Q: The target is a cyclic nucleotide-binding domain-containing protein from Thalassiosira oceanica: MVQARVLKKDPVAIYYLGLKYFYGDDLGLQKDMQKSVELFTEAARLGSIEALFNLGNAHYFGDGVEQDTAKAVEYYERAAMQGHAPARHNLGGCEVEKGSYDRAVRHFLISAKVGQEDSIKAMKMMFADGLATKEQYAKALKGYQDAVEEMKSHDRDEAMSFIASQRPAK

The starting minibinder is: GEDEDDEEEAQLYYLFRQLQFDYRIVKALLKKASKGDDPRSRAAQAAVERRLAVLEEEMREVREELRRRRRR

Backbone model:
């Protein structure tokens, strides 16, 4: 199934095959990180945002390619510009490693506002270390809390609408 | 279905990778936090070390779940 879709240039199937090569398994697919990167590159060319994100990770960790954080950032930026929240968080992480804490905070604020909890955890530690201000941390936390509350309200509204649609006739 | 299994496996791979990334970021922050011997610096270091321990355990759990799914 996946193999046939790969031959048909389905970017989702190509992305999944790339993941399987990345980790390998005991089911007969040998781990091959270079092949994984080749598949992610093709899937990204065909529009896979997740493949862009995984290419960022591959360059960040040096998996199947020479480690290169600047290249990783380029891939994370492309994914984040298309709305990929984890890529936005990872941009913030890369700025932390560079010591560019003001830039890191800006990225973490953006990802926190869409519900990325890992960005709040990072901001909390940065605040504790004196690398982010109390105001910056409070803003991130409020943005995160608002995003989580909005998701809960949507879930409740959807549940109530479903229940209302299932009412028996009087 | 195979598509639902592929999606679930992809989510586990994603989670494992994010845990690995965050582990490196938390280690970078620990290096910054370890400069003082005062109670505040020790508390910050302890909080970061607890975060690292949680990340290590979560990575172990996800790795084991991936292994279990592949043996099915």
């Amino acid at each position: 199934m996946v193999q046939a879709r790969v031959l048909k240039k389905d970017p989702v199937a190509i992305y999944y095959l790339g993941l399987k090569y990345f980790y390998g398994d005991d089911l007969g697919l040998q781990k091959d990180m270079q092949k994984s990167v080749e598949l992610f590159t093709e899937a990204a060319r065909l529009g896979s945002i997740e493949a862009l994100f995984n290419l960022g990770n591959a360059h960040y960790f040096g998996d199947g390619v020479e480690q290169d954080t600047a290249k990783a950032v380029e891939y994370y930026e492309r994914a984040a510009m298309q709305g990929h929240a984890p890529a936005r968080h990872n941009l913030g992480g890369c700025e932390v490693e560079k010591g560019s804490y003001d830039r890191a905070v800006r990225h973490f604020l953006i990802s926190a506002k869409v519900g990325q909890e890992d960005s709040i955890k990072a901001m909390k530690m940065m605040f504790a270390d004196g690398l982010a201000t109390k105001e910056q941390y409070a803003k991130a936390l409020k943005g995160y809390q608002d995003a989580v509350e909005e998701m809960k309200s949507h879930d409740r509204d959807e549940a109530m609408s479903f229940i209302a649609s299932q009412r028996p006739a009087k | 279905g195979e598509d639902e299994d592929d999606e679930e496996e992809a989510q586990l791979y994603y989670l494992f990778r994010q845990l690995q990334f965050d582990y490196r970021i938390v280690k970078a922050l620990l290096k910054k936090a370890s400069k003082g011997d005062d109670p505040r610096s020790r508390a910050a270091q302890a909080a970061v070390e607890r975060r690292l321990a949680v990340l290590e355990e979560e990575m172990r759990e996800v790795r084991e779940e991936l292994r279990r799914r592949r043996r099915r």

However plausible, all structures and binding effects here are computed predictions, not measurements.

Would the binder substitutions A10→G/Y13→R/V26→E/L29→F tighten or loosen the grip on the target?

A: Loosen it greatly, the predictions say. On the binder's first helix, G10 loses alanine's contact with target Y16, while the other three keep their partners. Glycine may weaken the helix, and charged E26 may suit the target's nonpolar M125 poorly, but neither effect is isolated.

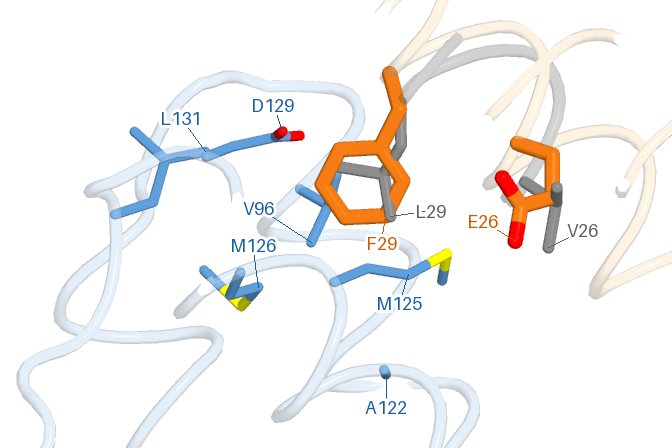
L29→F and V26→E near target V96, M125 and M126, with old side chains gray, new ones orange and target residues blue. The close-ups each come from a single predicted structure, whose polar contacts are dashed; the discussion ignores those that don't recur across predictions.

Q: How would E7→R/A10→I/R17→Q/E57→A affect complex formation?

A: It is predicted to be disfavoured. Binder Q17 hydrogen-bonds to target N54 but gives up arginine's salt bridge with D63 and packing against F22, N57 and F61. Binder D6 also loses its salt bridge with target K20. Together, these losses may outweigh I10 reaching target L19.

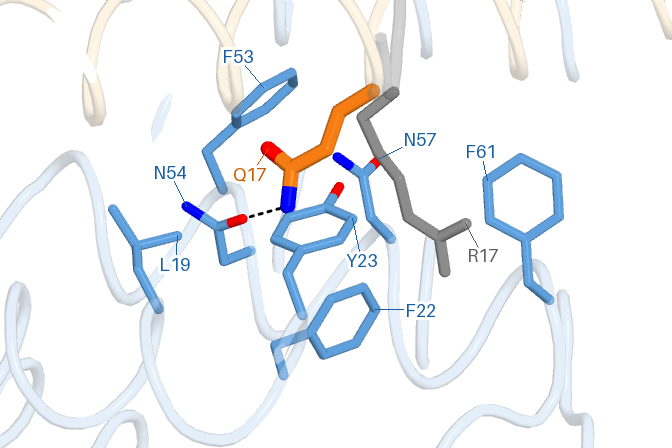
R17→Q among target F22, N54, N57 and F61.

Q: Does E7→I/Q18→W/L29→W leave binding unchanged?

A: No, predicted binding drops sharply. Binder W18 touches more of the target but loses the hydrogen bond to its N90. W29 meets the same target V96, M125 and M126 as leucine, possibly crowding a patch better suited to a smaller side chain.

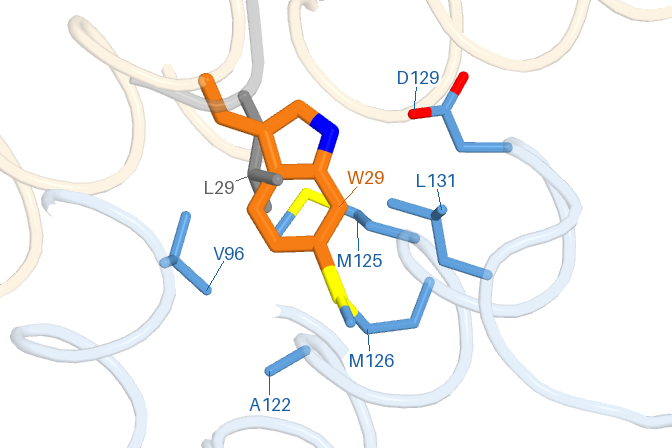
L29→W beside target V96, M125 and M126.

Q: Would R24→M tighten or loosen the grip?

A: Loosen it, in the model. Arginine lies against target Y60 and F61, whereas methionine only grazes Y60 and E97. Binder I25 also loses contact with target E97. Arginine's long, flat-ended side chain probably covers the aromatic rings better.

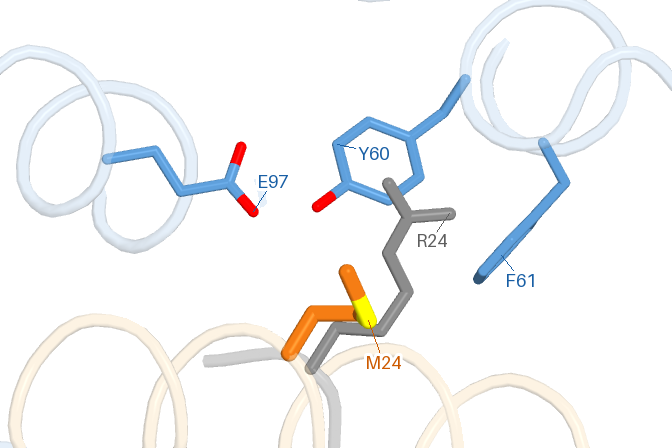
R24→M with target Y60, F61 and E97.

Q: What is the prediction for complex formation with Y13→H/D22→N/R69→V?

A: It is predicted to be favoured, making this the working design. Binder D22 sits near target D118, two negative charges together. Neutral N22 keeps the hydrogen bond to target H89 and adds one to D118. That is a plausible source of the gain, though H13, still against target Y23, and V69, without a steady contact, may contribute.

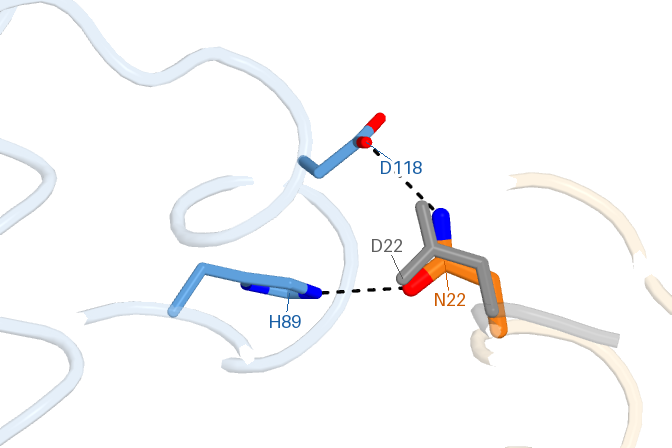
D22→N beside target H89 and D118.

Q: Is binding unchanged by Q18→H/Q20→V/R24→D?

A: No, it is expected to fall steeply. Binder H18 trades target F53 and N90 for D118, while V20 stays against target F61. D24 keeps a hydrogen bond to target Y60 but leaves F61 and brings a negative charge near E97, which probably repels it.

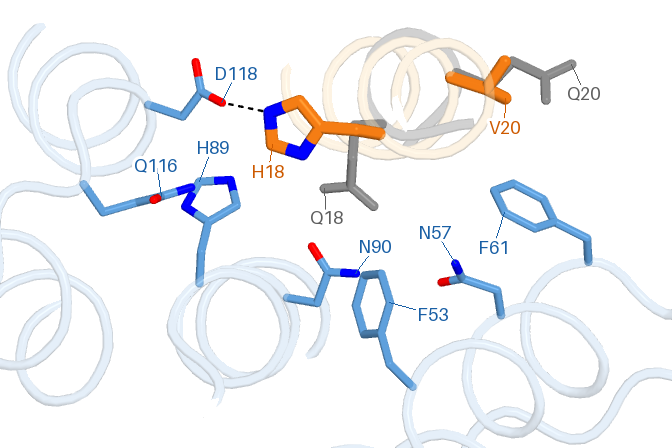
Q18→H and Q20→V among target F53, F61, N90 and D118.

Q: Would F21→A/N22→H/K32→R/V48→Q strengthen or weaken the hold?

A: Weaken it, as modelled. The binder's F21 ring rests against target Y60, N90, G93 and C94, a space alanine is presumably too small to fill. H22 also loses the hydrogen bonds to target H89 and D118. A new one from Q48 to target D129 apparently cannot compensate.

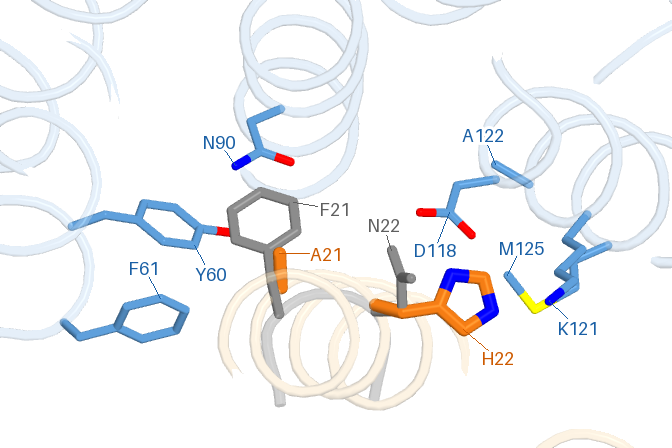
F21→A and N22→H near target Y60, N90, D118 and M125.

Q: Predict the effect of F21→Y/L29→D/A47→T/R51→M on complex formation.

A: It is predicted to be strongly disfavoured. Binder Y21 keeps most of the ring's packing and hydrogen-bonds to the target backbone at N90 and C94. The likelier culprit is D29, which loses target V96 and M126 and places its charge near the target's acidic D129.

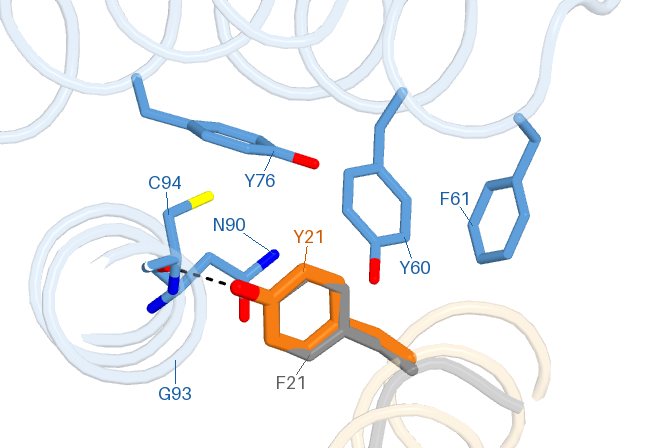
F21→Y among target Y60, N90, G93 and C94.

Q: Does H13→M/N22→Y/R24→L leave binding as it is?

A: No, computed binding is far weaker. This candidate cannot be placed reliably on the target, so no new contacts explain the result. It does replace binder N22 and R24, which in the working design hydrogen-bond to target H89, D118 and Y60.

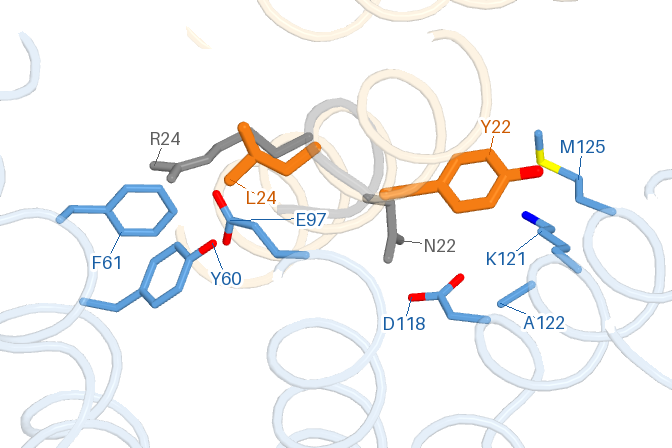
N22→Y and R24→L with target Y60, F61, D118 and M125.

Q: Would Q18→R/R24→I/R70→H tighten or loosen the grip?

A: Neither, by prediction, so the working design stays. Binder R18 exchanges target F53 and N90 for a salt bridge with D118. I24 loses a hydrogen bond but still covers target Y60 and F61, and H70 swaps a backbone hydrogen bond at target G24 for packing against Y23. Gains and losses may cancel.

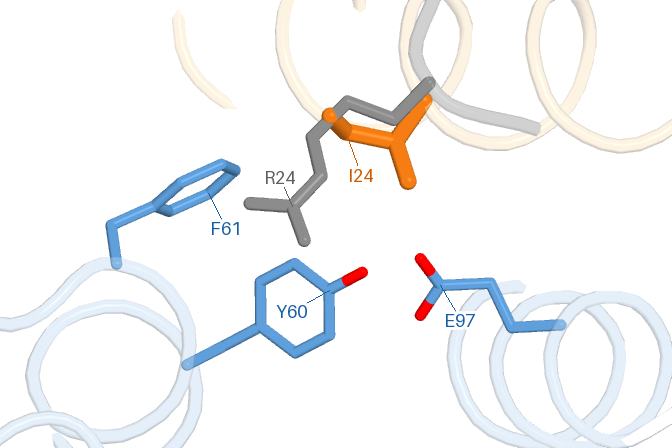
R24→I beside target Y60, F61 and E97.

Q: How does complex formation respond to A10→M/N22→L/K32→I?

A: It is predicted to be much less favourable. Binder M10 shifts from target Y16 to Y15 and L19, and I32 loses target L131. L22 touches target M125, but its side chain cannot hydrogen-bond to H89 or D118, probably a costly loss.

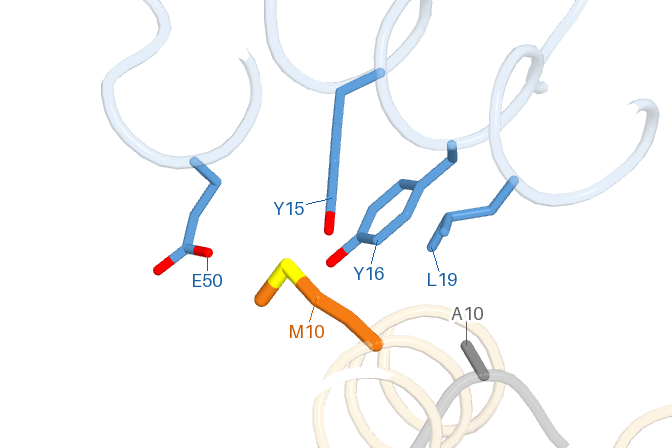
A10→M near target Y15, Y16 and L19.

Q: Does I25→K leave binding unchanged?

A: No, predicted binding goes down. Lysine gains a salt bridge with target E97 and a hydrogen bond to Y60, but loses isoleucine's packing against V96. The new polar bonds may not repay the cost of drawing a charge out of water.

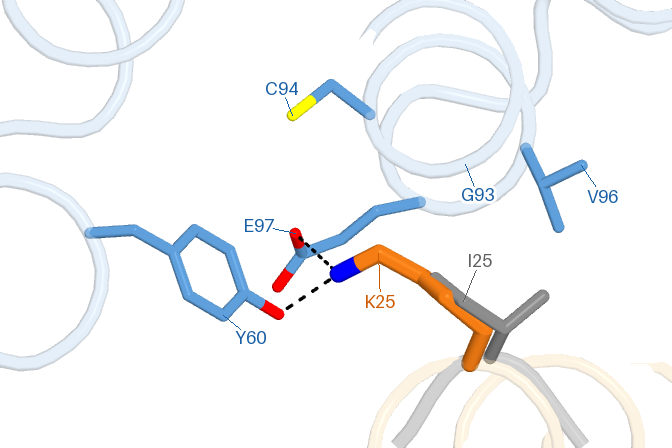
I25→K among target Y60, G93, V96 and E97.

Q: Is the grip tighter or looser with D6→F/N22→F/R51→K/R70→K?

A: Looser, in the predictions. Both phenylalanines find packing partners, but binder position 6 loses its salt bridge with target K20, and position 22 its hydrogen bonds to target H89 and D118. The two lysines make only glancing contact. Extra nonpolar surface seems a poor replacement for those polar pairings.

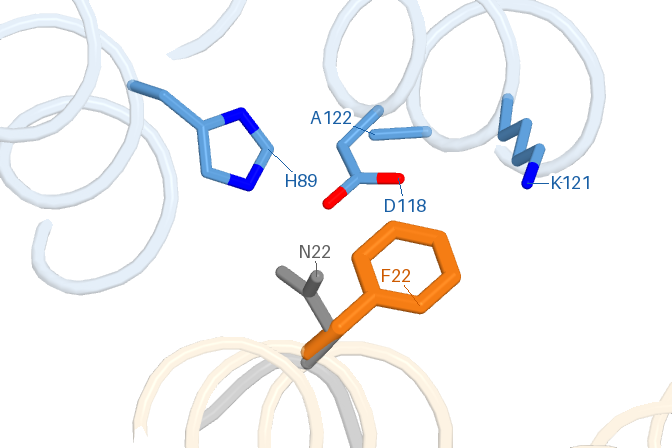
N22→F among target H89, D118, K121 and A122.

Q: What would I25→M do to complex formation?

A: It is predicted to leave it about the same, and I25 stays. Methionine keeps target G93 and V96, leaves E97 and reaches F108 and A122. Set beside the lysine result, this suggests that nonpolar character matters more here than exact shape.

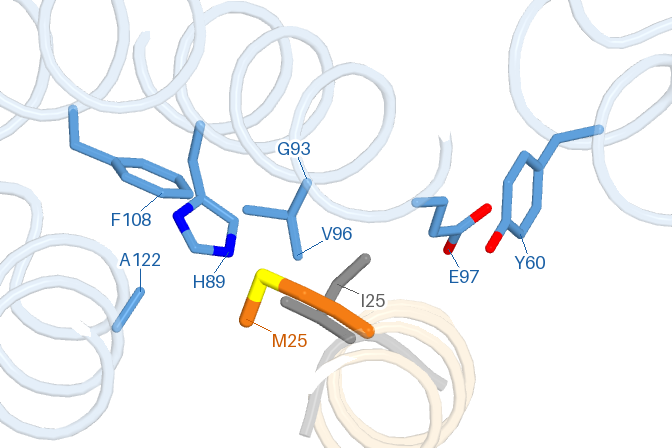
I25→M with target G93, V96, F108 and A122.

Q: Does binding stay the same with V26→A?

A: No, predicted binding goes up, and the substitution joins the working design. Valine has no steady target contact in the preceding design, whereas alanine nestles against target M125. Binder N22 adds packing against target D118, and F21 regains target Y76. The smaller side chain may let the helix settle closer.

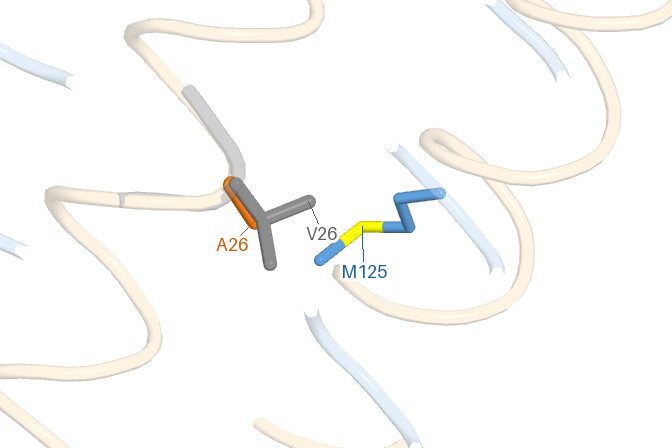
V26→A beside target M125.

Q: Would E7→D/R40→Q/R51→H tighten or loosen the hold?

A: Likely neither, according to the model, so none is kept. On the binder's second helix, Q40 loses hydrogen bonds to the target backbone at F127 and A128. H51 loses a salt bridge with target D118 but removes a positive charge near K121. The contacts do not fully explain the even result.

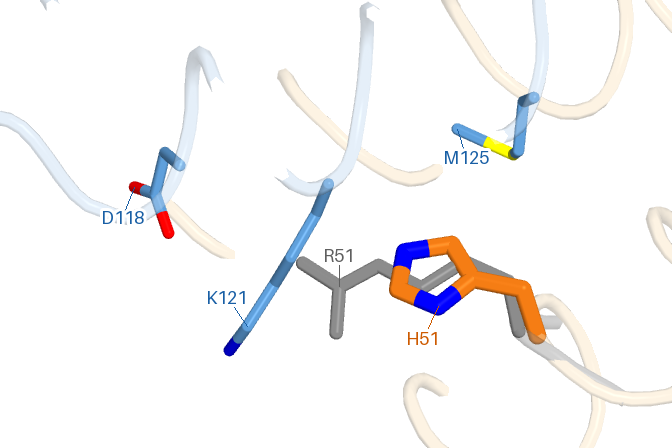
R51→H near target D118, K121 and M125.

Q: Predict how L29→F/A33→Y/R70→N affects complex formation.

A: It is predicted to be heavily disfavoured. Binder Y33 gains a hydrogen bond to target D129, but N70 loses one to the backbone of target Y23. F29 keeps leucine's partners, yet binder A26 and A44 come away from target M125 and A128, respectively. The larger rings may prop the surfaces apart.

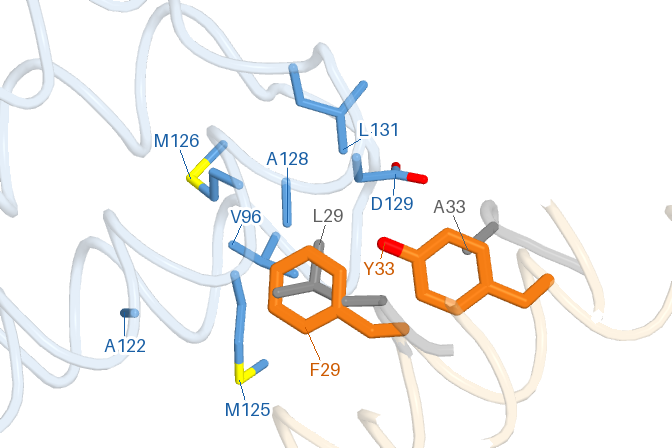
L29→F and A33→Y near target V96, M125, M126 and D129.

Q: Does R17→Q/K32→Y/A47→L/V48→H leave binding unchanged?

A: No, modelled binding rises, and this becomes the working design. Binder Q17 trades the salt bridge with target D63 for a hydrogen bond to N57. Y32 adds packing against target D129, H48 hydrogen-bonds to that aspartate, and L47 reaches target K124. Since R17→Q also appears in a losing candidate, the other three may drive the gain, though none is isolated.

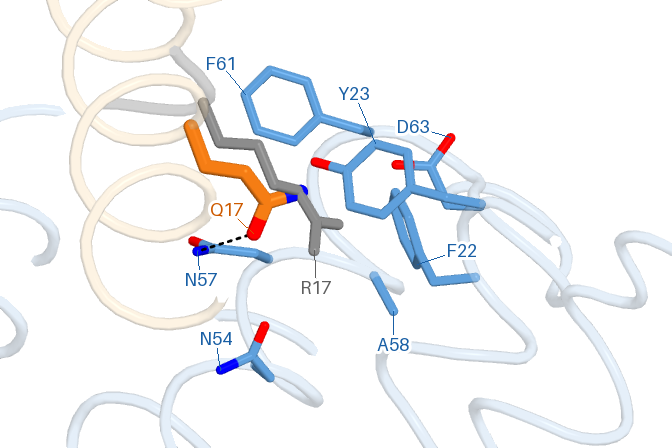
R17→Q with target N54, N57, F61 and D63.

Q: Which design is best overall?

A: This working design, predicted to bind far better than the start, with a confidently modelled interface. It carries Y13→H/R17→Q/D22→N/V26→A/K32→Y/A47→L/V48→H/R69→V: GEDEDDEEEAQLHYLFQQLQFNYRIAKALLKYASKGDDPRSRAAQALHERRLAVLEEEMREVREELRRVRRR

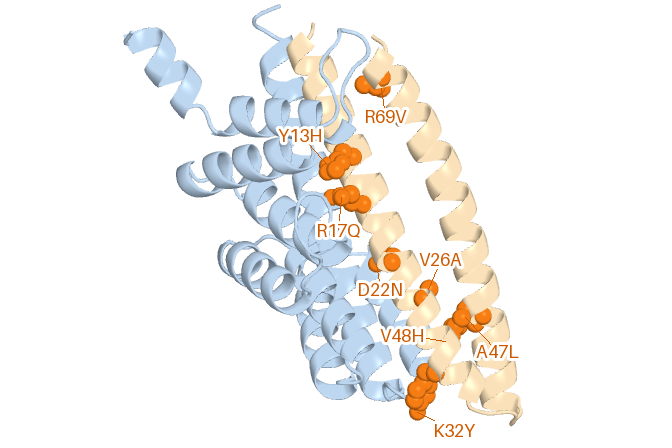
The final complex, with the target pale blue, the binder pale orange and side chains that differ from the start as orange spheres.

Q: What does this target want from a binder?

A: The predictions favour an interface carried by the binder's first helix, with a nonpolar core: an aromatic ring at 21, isoleucine or methionine at 25, little alanine at 26 and leucine at 29. These cover target Y60, G93, V96, M125 and M126.

Around that core, they favour neutral, hydrogen-bonding asparagine at 22 facing target H89 and D118, and a side chain such as arginine at 24 covering target Y60. Binder Y32, L47 and H48 appear to extend the interface around target K124 and D129, though their support comes only as a group.

The predictions argue against lysine at 25 and methionine at 24. Less certainly, because the substitutions come bundled, they disfavour acidic residues facing target E97, D118 or D129, bulky replacements at 22 or 29, and removing the ring at 21.